# Substitutions in a minibinder against a Helicoverpa deoxycytidylate deaminase

A proline flanked by two lysines marks the binding site on this target, a probable deoxycytidylate deaminase from Helicoverpa. An 87-residue minibinder faces it with two helices.

Target sequence: MDITEATANLSLNETRRREDVISWQDYFMAVACLAAQRSKDPDTQVGACIVNKDNRIISIGYNGLPNGYPDDEFTWAKKDKLYVCHAEMNAIVNKNCTDVKGCHIYVNLFPCNECAKIIIQSGISKVYYLSDEKNDKPKYQVAEKMFEVANIKFEKYVPTRRRIEIIF

Starting binder: GLEEVMADHKAFRQRHFNIIQKIGDPEAFQVLINDSDEADDNIDDYKDEIAAGEESPEALFAKFLRKMAEARAKYLKEFGRVYRRNQ

A model of the two together, with the target as the first chain:
């Protein structure tokens, strides 16, 4: 290789677009997982990310006590979780646009039957989920049936990048 | 042990879910959901009590088995009422 050809090859490499870019689905699921890190639930941390057709995130939610509930006056014991709002509901309620019709939702845990109601009625058209580890339980099996009847697509997310490290 | 009880309950839930699908009565699904939640509570309570280490493991497991049996009896009573209504 002569020096001129080597120089041209270096310039091409320096100006080429970066190809090591996370996919849209990896990005949106990572956002949902990061949102889950805001949850104070010691057992199950859930995050949700609602995305429109233009790949814009329009809402994020995680499971937690309703707004205005003081953290130090309530426990996270399983029997006391009556007041906890699910990530899906919080994402749908806190959206920054008129509605979420036709949007997709990314969640790190498959929705229960109560959240399936909210997802269906909001007009969300597709659910991406990371984990279905609880789907042997009836309320998640009911949720699957509800999505099938309402023609809501649901698909297990298959990562192309399993680890994303953020260093500050 | 705990693993055998959990596997038995999982099989029980699945069998009853399949039956309830054929019945088609929404109340039966809710009865099964309530039983699943109660069984999970019993399992979590048992794990917490073992971790606390304040009672013998044998006594705690016997208590756990009684609670699981009580939940199952309650479920079967409620399921039976809904099942007969749909015959």
């Amino acid at each position: 290789m002569d020096i001129t050809e080597a120089t041209a090859n270096l310039s091409l490499n320096e100006t080429r677009r970066r190809e090591d870019v996370i996919s849209w689905q990896d990005y949106f699921m990572a956002v949902a997982c990061l949102a889950a890190q805001r949850s104070k639930d010691p057992d199950t941390q859930v995050g949700a990310c609602i995305v429109n057709k233009d790949n814009r995130i329009i809402s994020i939610g995680y499971n937690g006590l309703p707004n205005g509930y003081p953290d130090d006056e309530f426990t996270w014991a399983k029997k006391d979780k009556l007041y906890v709002c699910h990530a899906e509901m919080n994402a749908i309620v806190n959206k920054n646009c008129t509605d979420v019709k036709g949007c997709h939702i990314y969640v790190n845990l498959f929705p229960c039957n109560e959240c399936a109601k909210i997802i269906i009625q909001s007009g969300i058209s597709k659910v991406y989920y990371l984990s279905d580890e609880k789907n042997d339980k009836p309320k998640y099996q009911v949720a699957e049936k509800m999505f099938e009847v309402a023609n809501i697509k649901f698909e297990k997310y298959v990562p192309t990048r399993r680890r994303i490290e953020i260093i500050f | 042990g705990l693993e055998e009880v959990m596997a038995d309950h999982k099989a029980f839930r699945q069998r009853h879910f399949n039956i309830i699908q054929k019945i088609g009565d929404p109340e039966a699904f809710q009865v099964l959901i309530n039983d699943s939640d109660e069984a999970d509570d019993n399992i979590d309570d048992y794990k917490d009590e073992i971790a606390a280490g304040e009672e013998s493991p044998e006594a705690l497991f016997a208590k756990f088995l009684r609670k699981m049996a009580e939940a199952r009896a309650k479920y079967l009573k409620e399921f039976g009422r809904v099942y007969r209504r749909n015959q």

Every structure here is computed, and the effect of each substitution is inferred from prediction rather than measured.

At the start, the binder's first helix meets target Asp136, Pro138 and Gln141. Its second helix lies across target Pro138 and Val142 and pairs aspartates with nearby target lysines. Each candidate is built from and compared with the working design, the best so far.

## Aspartate 45 to alanine

The binder with alanine 45 is predicted to bind about as avidly as the starting design. Asp45, on the second helix, forms a salt bridge with target Lys79, while alanine makes no lasting contact. That charge pair appears dispensable, and the starting design stays.

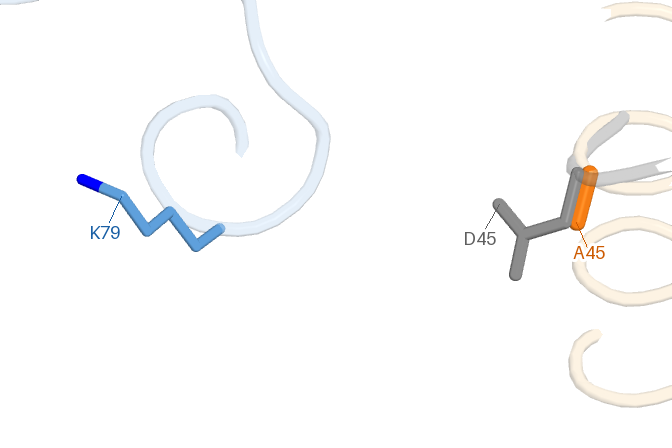
Binder aspartate 45 (gray) to alanine (orange), with target Lys79 in blue. In every panel, a dashed line is a polar contact in that particular model; the text goes by what most predictions agree on, which may be fewer bonds.

## Phenylalanine 17 to tyrosine

Should the binder carry tyrosine 17, its predicted affinity holds steady. Either ring rests against target Gln141 from the first helix, so the added hydroxyl seems to offer little. Phe17 stays.

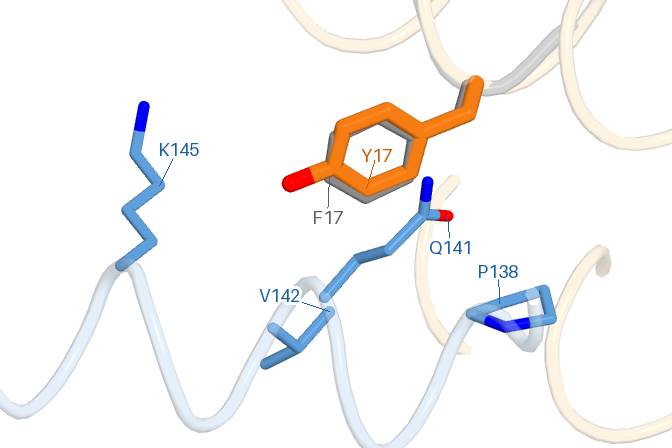
Phenylalanine 17 to tyrosine, with target Pro138, Gln141, Val142 and Lys145.

## Aspartate 35 to histidine

Checked in silico, histidine 35 looks like an upgrade and enters the working design. Neither residue at this second-helix position keeps contact with the target. Elsewhere, binder Arg13 gains packing against target Lys137, and binder Lys10 eases away from target Asp136. These shifts do not clearly explain the gain.

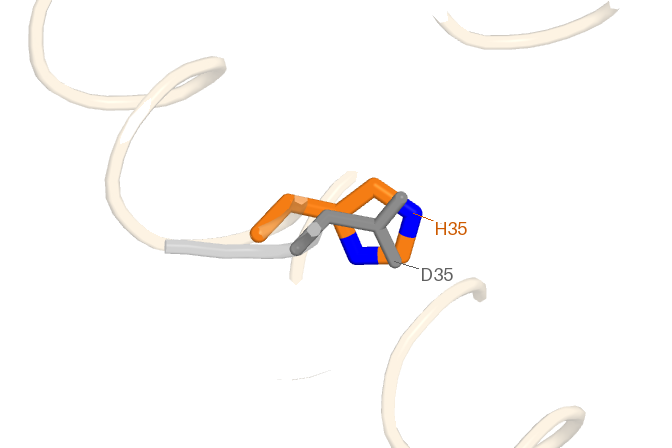
Aspartate 35 to histidine, with no target residue close enough to draw.

## Lysine 10 to asparagine

With asparagine 10, the binder is expected to bind less avidly than the working design. Both side chains only graze target Asp136 from the first helix, so contacts say little. Losing a positive charge near that carboxylate may be the cost. Lys10 stays.

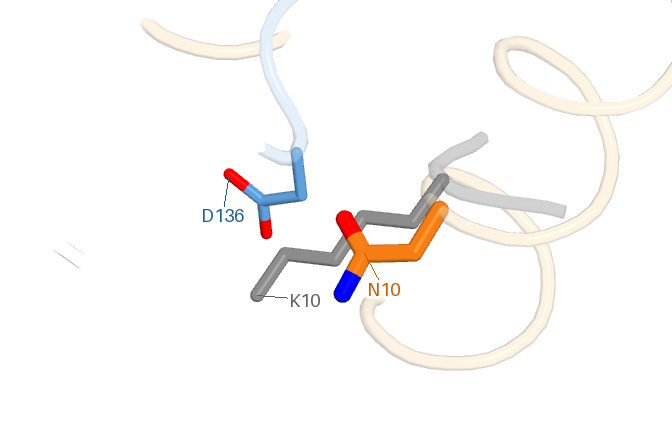
Lysine 10 to asparagine, beside target Asp136.

## Phenylalanine 29 to tyrosine

If the binder carries tyrosine 29, its computed affinity stays about level. Both rings lie against target Val142 and Lys145 from the second helix, and the hydroxyl adds no new interaction. The substitution is set aside.

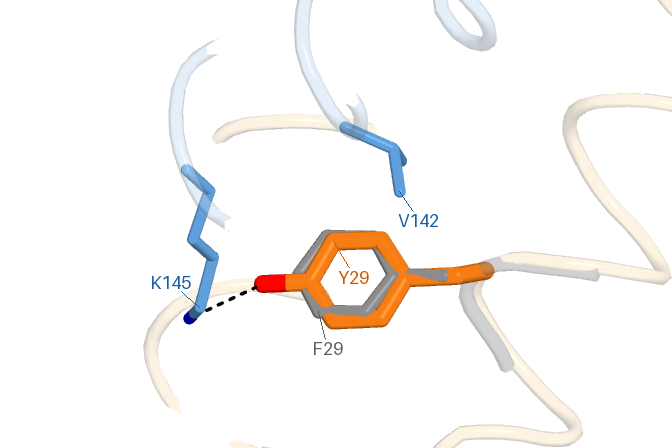
Phenylalanine 29 to tyrosine, with target Val142 and Lys145.

## Aspartate 44 to asparagine

Modelled, asparagine 44 looks like a wash. Asp44, on the second helix, touches target Lys78 and forms a salt bridge with it; the neutral amide does neither. Binder Lys10 meanwhile gains packing and a salt bridge with target Asp136, which may offset the loss. Asp44 stays.

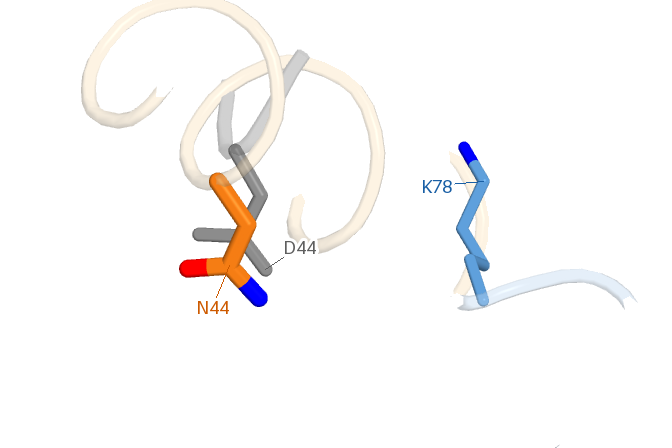
Aspartate 44 to asparagine, beside target Lys78.

## Arginine 13 to alanine

The binder with alanine 13 is predicted to bind less avidly. From the first helix, Arg13 lies along target Asp136, Lys137 and Pro138, holding Asp136 by both a salt bridge and a hydrogen bond to its backbone. Alanine only brushes Pro138. Binder Lys10 picks up a salt bridge to Asp136, apparently too little to replace arginine's reach and bonding. Arg13 stays.

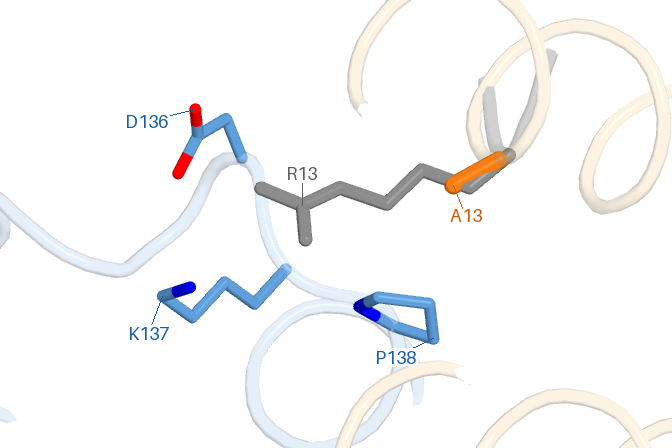
Arginine 13 to alanine, with target Asp136, Lys137 and Pro138.

## Phenylalanine 29 to aspartate

Should the binder carry aspartate 29, its predicted affinity rises. Aspartate keeps the contact with target Val142 and replaces the ring's packing against target Lys145 with a salt bridge. Binder Lys10 also gains a salt bridge to target Asp136. Since tyrosine makes no difference here, complementing the charge of Lys145 is a likely reason. Asp29 joins His35 in the working design.

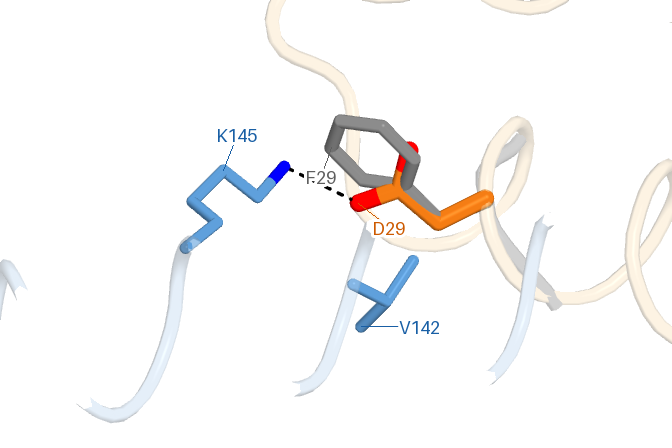
Phenylalanine 29 to aspartate, with target Val142 and Lys145.

## Asparagine 42 to glutamine

In silico, glutamine 42 looks like an even trade. Neither amide at this second-helix position has a steady target partner, so the extra length seems immaterial. Asn42 stays.

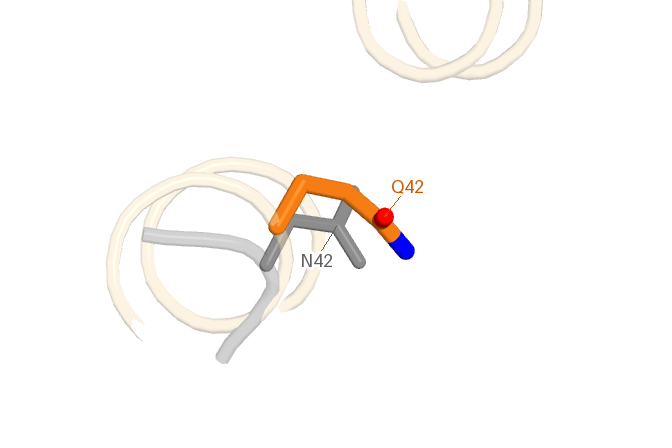
Asparagine 42 to glutamine, with no target residue near enough to show.

## Aspartate 37 to glutamine

The binder with glutamine 37 is expected to bind about as avidly as the working design. A salt bridge from the second helix to target Lys139 gives way to a glancing touch. Water competes for surface charges, which may explain why the loss costs so little. Asp37 stays.

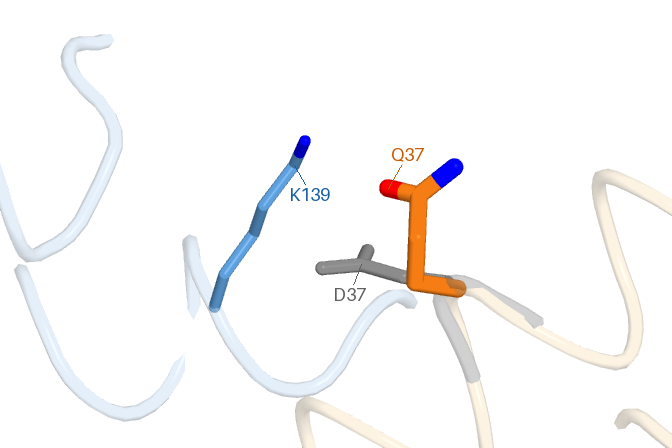
Aspartate 37 to glutamine, beside target Lys139.

## Phenylalanine 17 to threonine

If the binder carries threonine 17, its modelled affinity falls sharply. Threonine hydrogen bonds to target Gln141 where the ring packed against it. Two other hydrogen bonds disappear, from binder Gln14 to Gln141 and from binder Arg13 to the target Asp136 backbone. With tyrosine tolerated, a broad ring here probably helps seat the first helix. Phe17 stays.

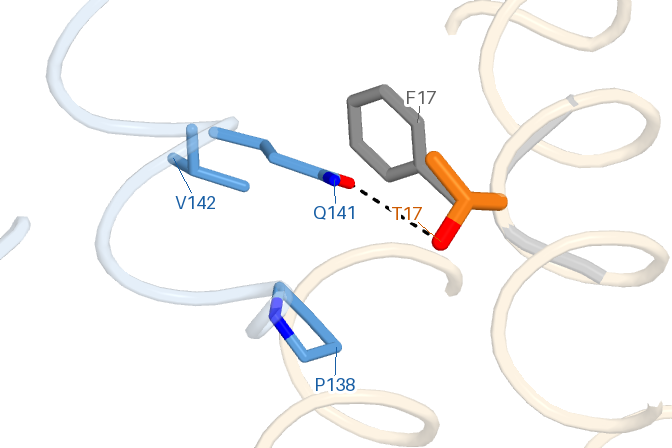
Phenylalanine 17 to threonine, with target Pro138, Gln141 and Val142.

## Leucine 32 to tryptophan

Checked in silico, tryptophan 32 looks like a major downgrade. Leu32, on the second helix, sits against target Pro138. The candidate cannot be placed reliably on the target, so its contacts are unknown, though the indole may simply be too large. Leu32 stays.

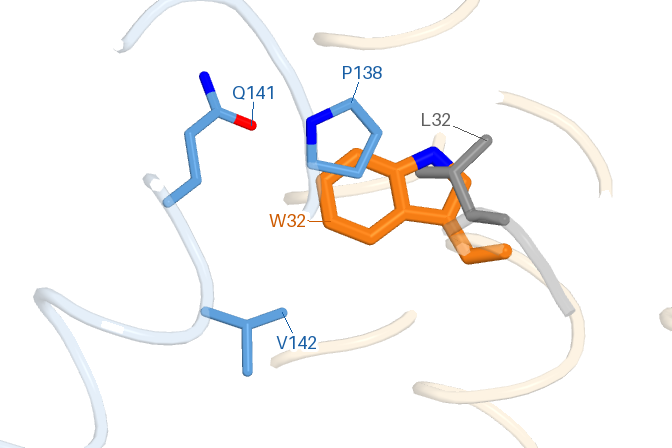
Leucine 32 to tryptophan, with target Pro138, Gln141 and Val142.

## Aspartate 29 to glutamate

With glutamate 29, the binder is predicted to bind about as avidly as before. Both acids touch target Val142 and pair with target Lys145, suggesting that charge matters more here than length. Asp29 stays.

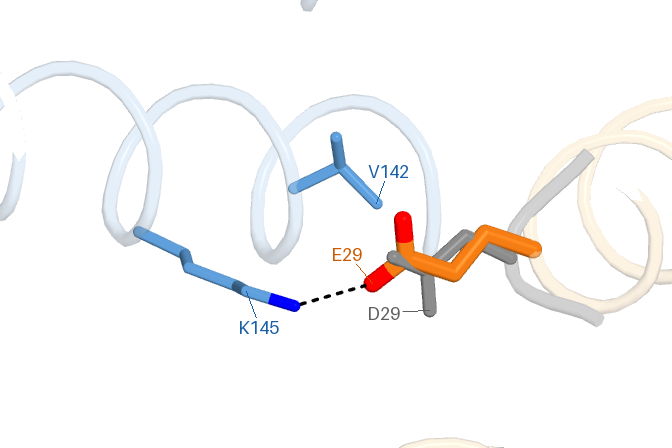
Aspartate 29 to glutamate, with target Val142 and Lys145.

## Lysine 10 to histidine

Should the binder carry histidine 10, its computed affinity falls. In this working design, Lys10 touches target Asp136 and forms a salt bridge with it. Histidine, shorter and mostly neutral, keeps no contact, and binder Arg13 loses its hydrogen bond to the Asp136 backbone. As with asparagine, the result suggests that a long, positive side chain suits this spot. Lys10 stays.

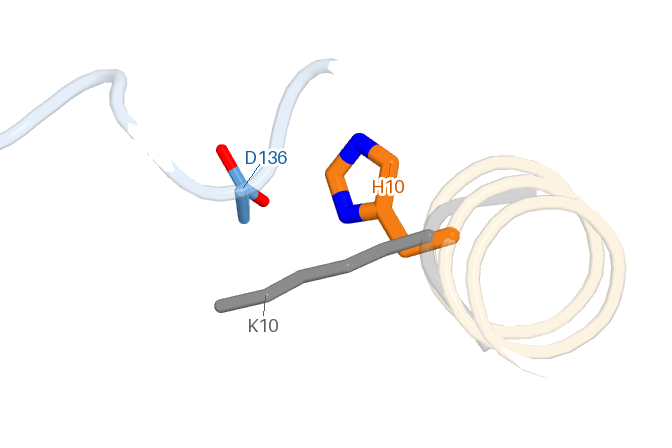
Lysine 10 to histidine, beside target Asp136.

## Aspartate 40 to glutamate

Modelled, glutamate 40 looks like a wash. Asp40, on the second helix, pairs with target Lys137, whereas glutamate only skims target Lys78 and Lys137. The salt bridge from binder Lys10 to target Asp136 also goes, so neither pairing seems essential in itself. Asp40 stays.

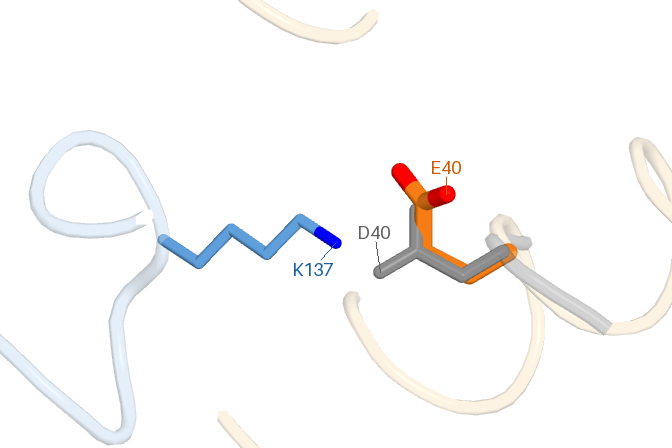
Aspartate 40 to glutamate, beside target Lys137.

## Serine 36 to tryptophan

The binder with tryptophan 36 is expected to bind far less avidly. The small serine fits against target Pro138 from the second helix, while the candidate yields no trustworthy arrangement of the complex. Crowding at the proline is a plausible cause. Ser36 stays.

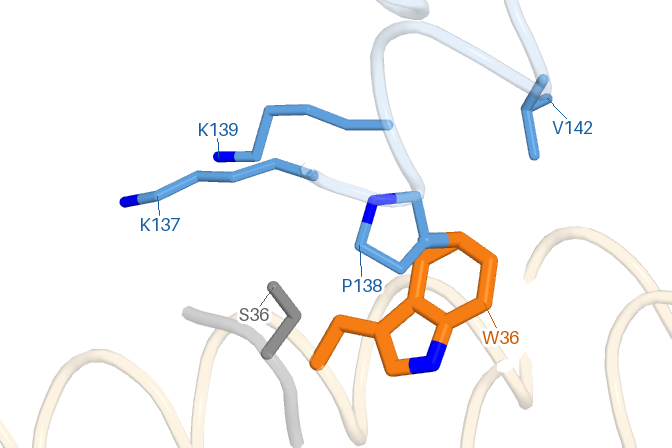
Serine 36 to tryptophan, with target Lys137, Pro138, Lys139 and Val142.

## Isoleucine 33 to phenylalanine

If the binder carries phenylalanine 33, its predicted affinity drops steeply. Both side chains reach target Pro138, Lys139 and Val142 from the second helix, but other contacts rearrange. Binder Phe17 and Asp44 gain packing against target Pro138 and Lys78, respectively. Binder Asp29 leaves Val142, and binder Arg13 loses its hydrogen bond to the target Asp136 backbone. The larger ring may wedge the interface out of its better fit. Ile33 stays.

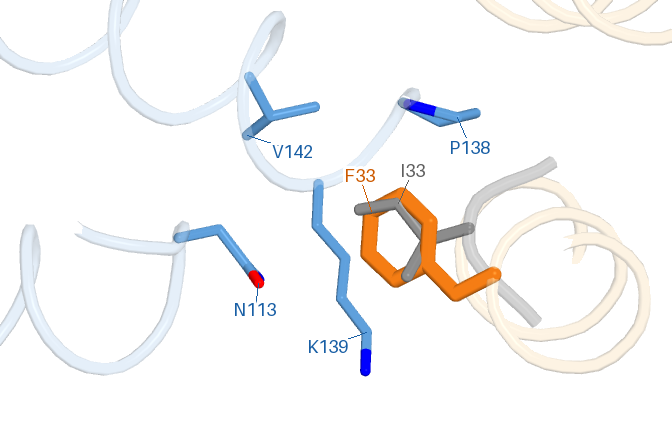
Isoleucine 33 to phenylalanine, with target Asn113, Pro138, Lys139 and Val142.

## Alanine 28 to glycine

Checked in silico, glycine 28 looks like an upgrade and is carried forward. Neither residue at this second-helix position steadily touches the target, so contacts do not explain the gain. Added backbone freedom beside binder Asp29 is one untested possibility.

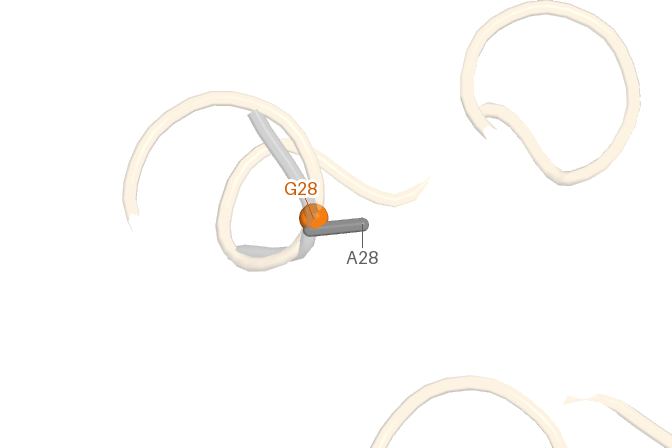
Alanine 28 to glycine, with no target residue close enough to draw.

## The resulting design

The best design overall combines alanine 28 to glycine, phenylalanine 29 to aspartate and aspartate 35 to histidine. It is predicted to bind far better than the start, and its interface is modelled with confidence.

Final binder: GLEEVMADHKAFRQRHFNIIQKIGDPEGDQVLINHSDEADDNIDDYKDEIAAGEESPEALFAKFLRKMAEARAKYLKEFGRVYRRNQ

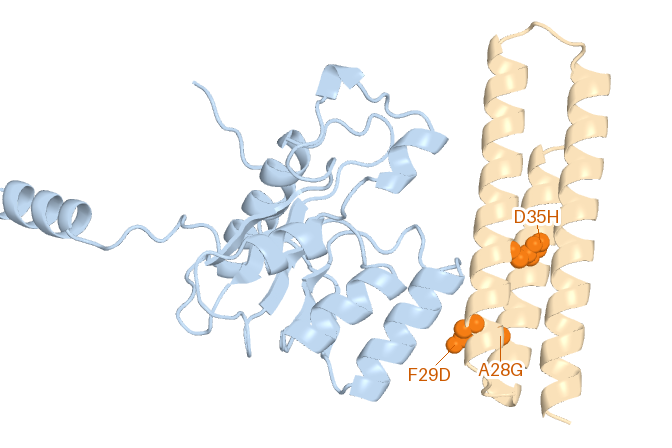
The final complex, with the target pale blue, the binder pale orange and the substitutions at binder positions 28, 29 and 35 as orange spheres.

## What the predictions favor

The predictions favor a close fit around target Pro138, supplied by aliphatic side chains at binder positions 32 and 33 and a small one at 36. On the binder's first helix, they favor long, positive residues at 10 and 13 facing target Asp136, and an aromatic ring at 17 against target Gln141, which binder Gln14 also hydrogen bonds. At binder position 29, either acid suits target Lys145 better than a ring. Binder Gly28 and His35 help without steady target contact, for reasons that remain unclear.

The binder's aspartates at 37, 40, 44 and 45 each tolerate the single substitution tried, so their salt bridges seem individually less important. The changes to avoid, by these predictions, are removing the positive side chain at 10 or 13, trading the ring at 17 for a small polar residue, and putting bulky aromatics at 32, 33 or 36.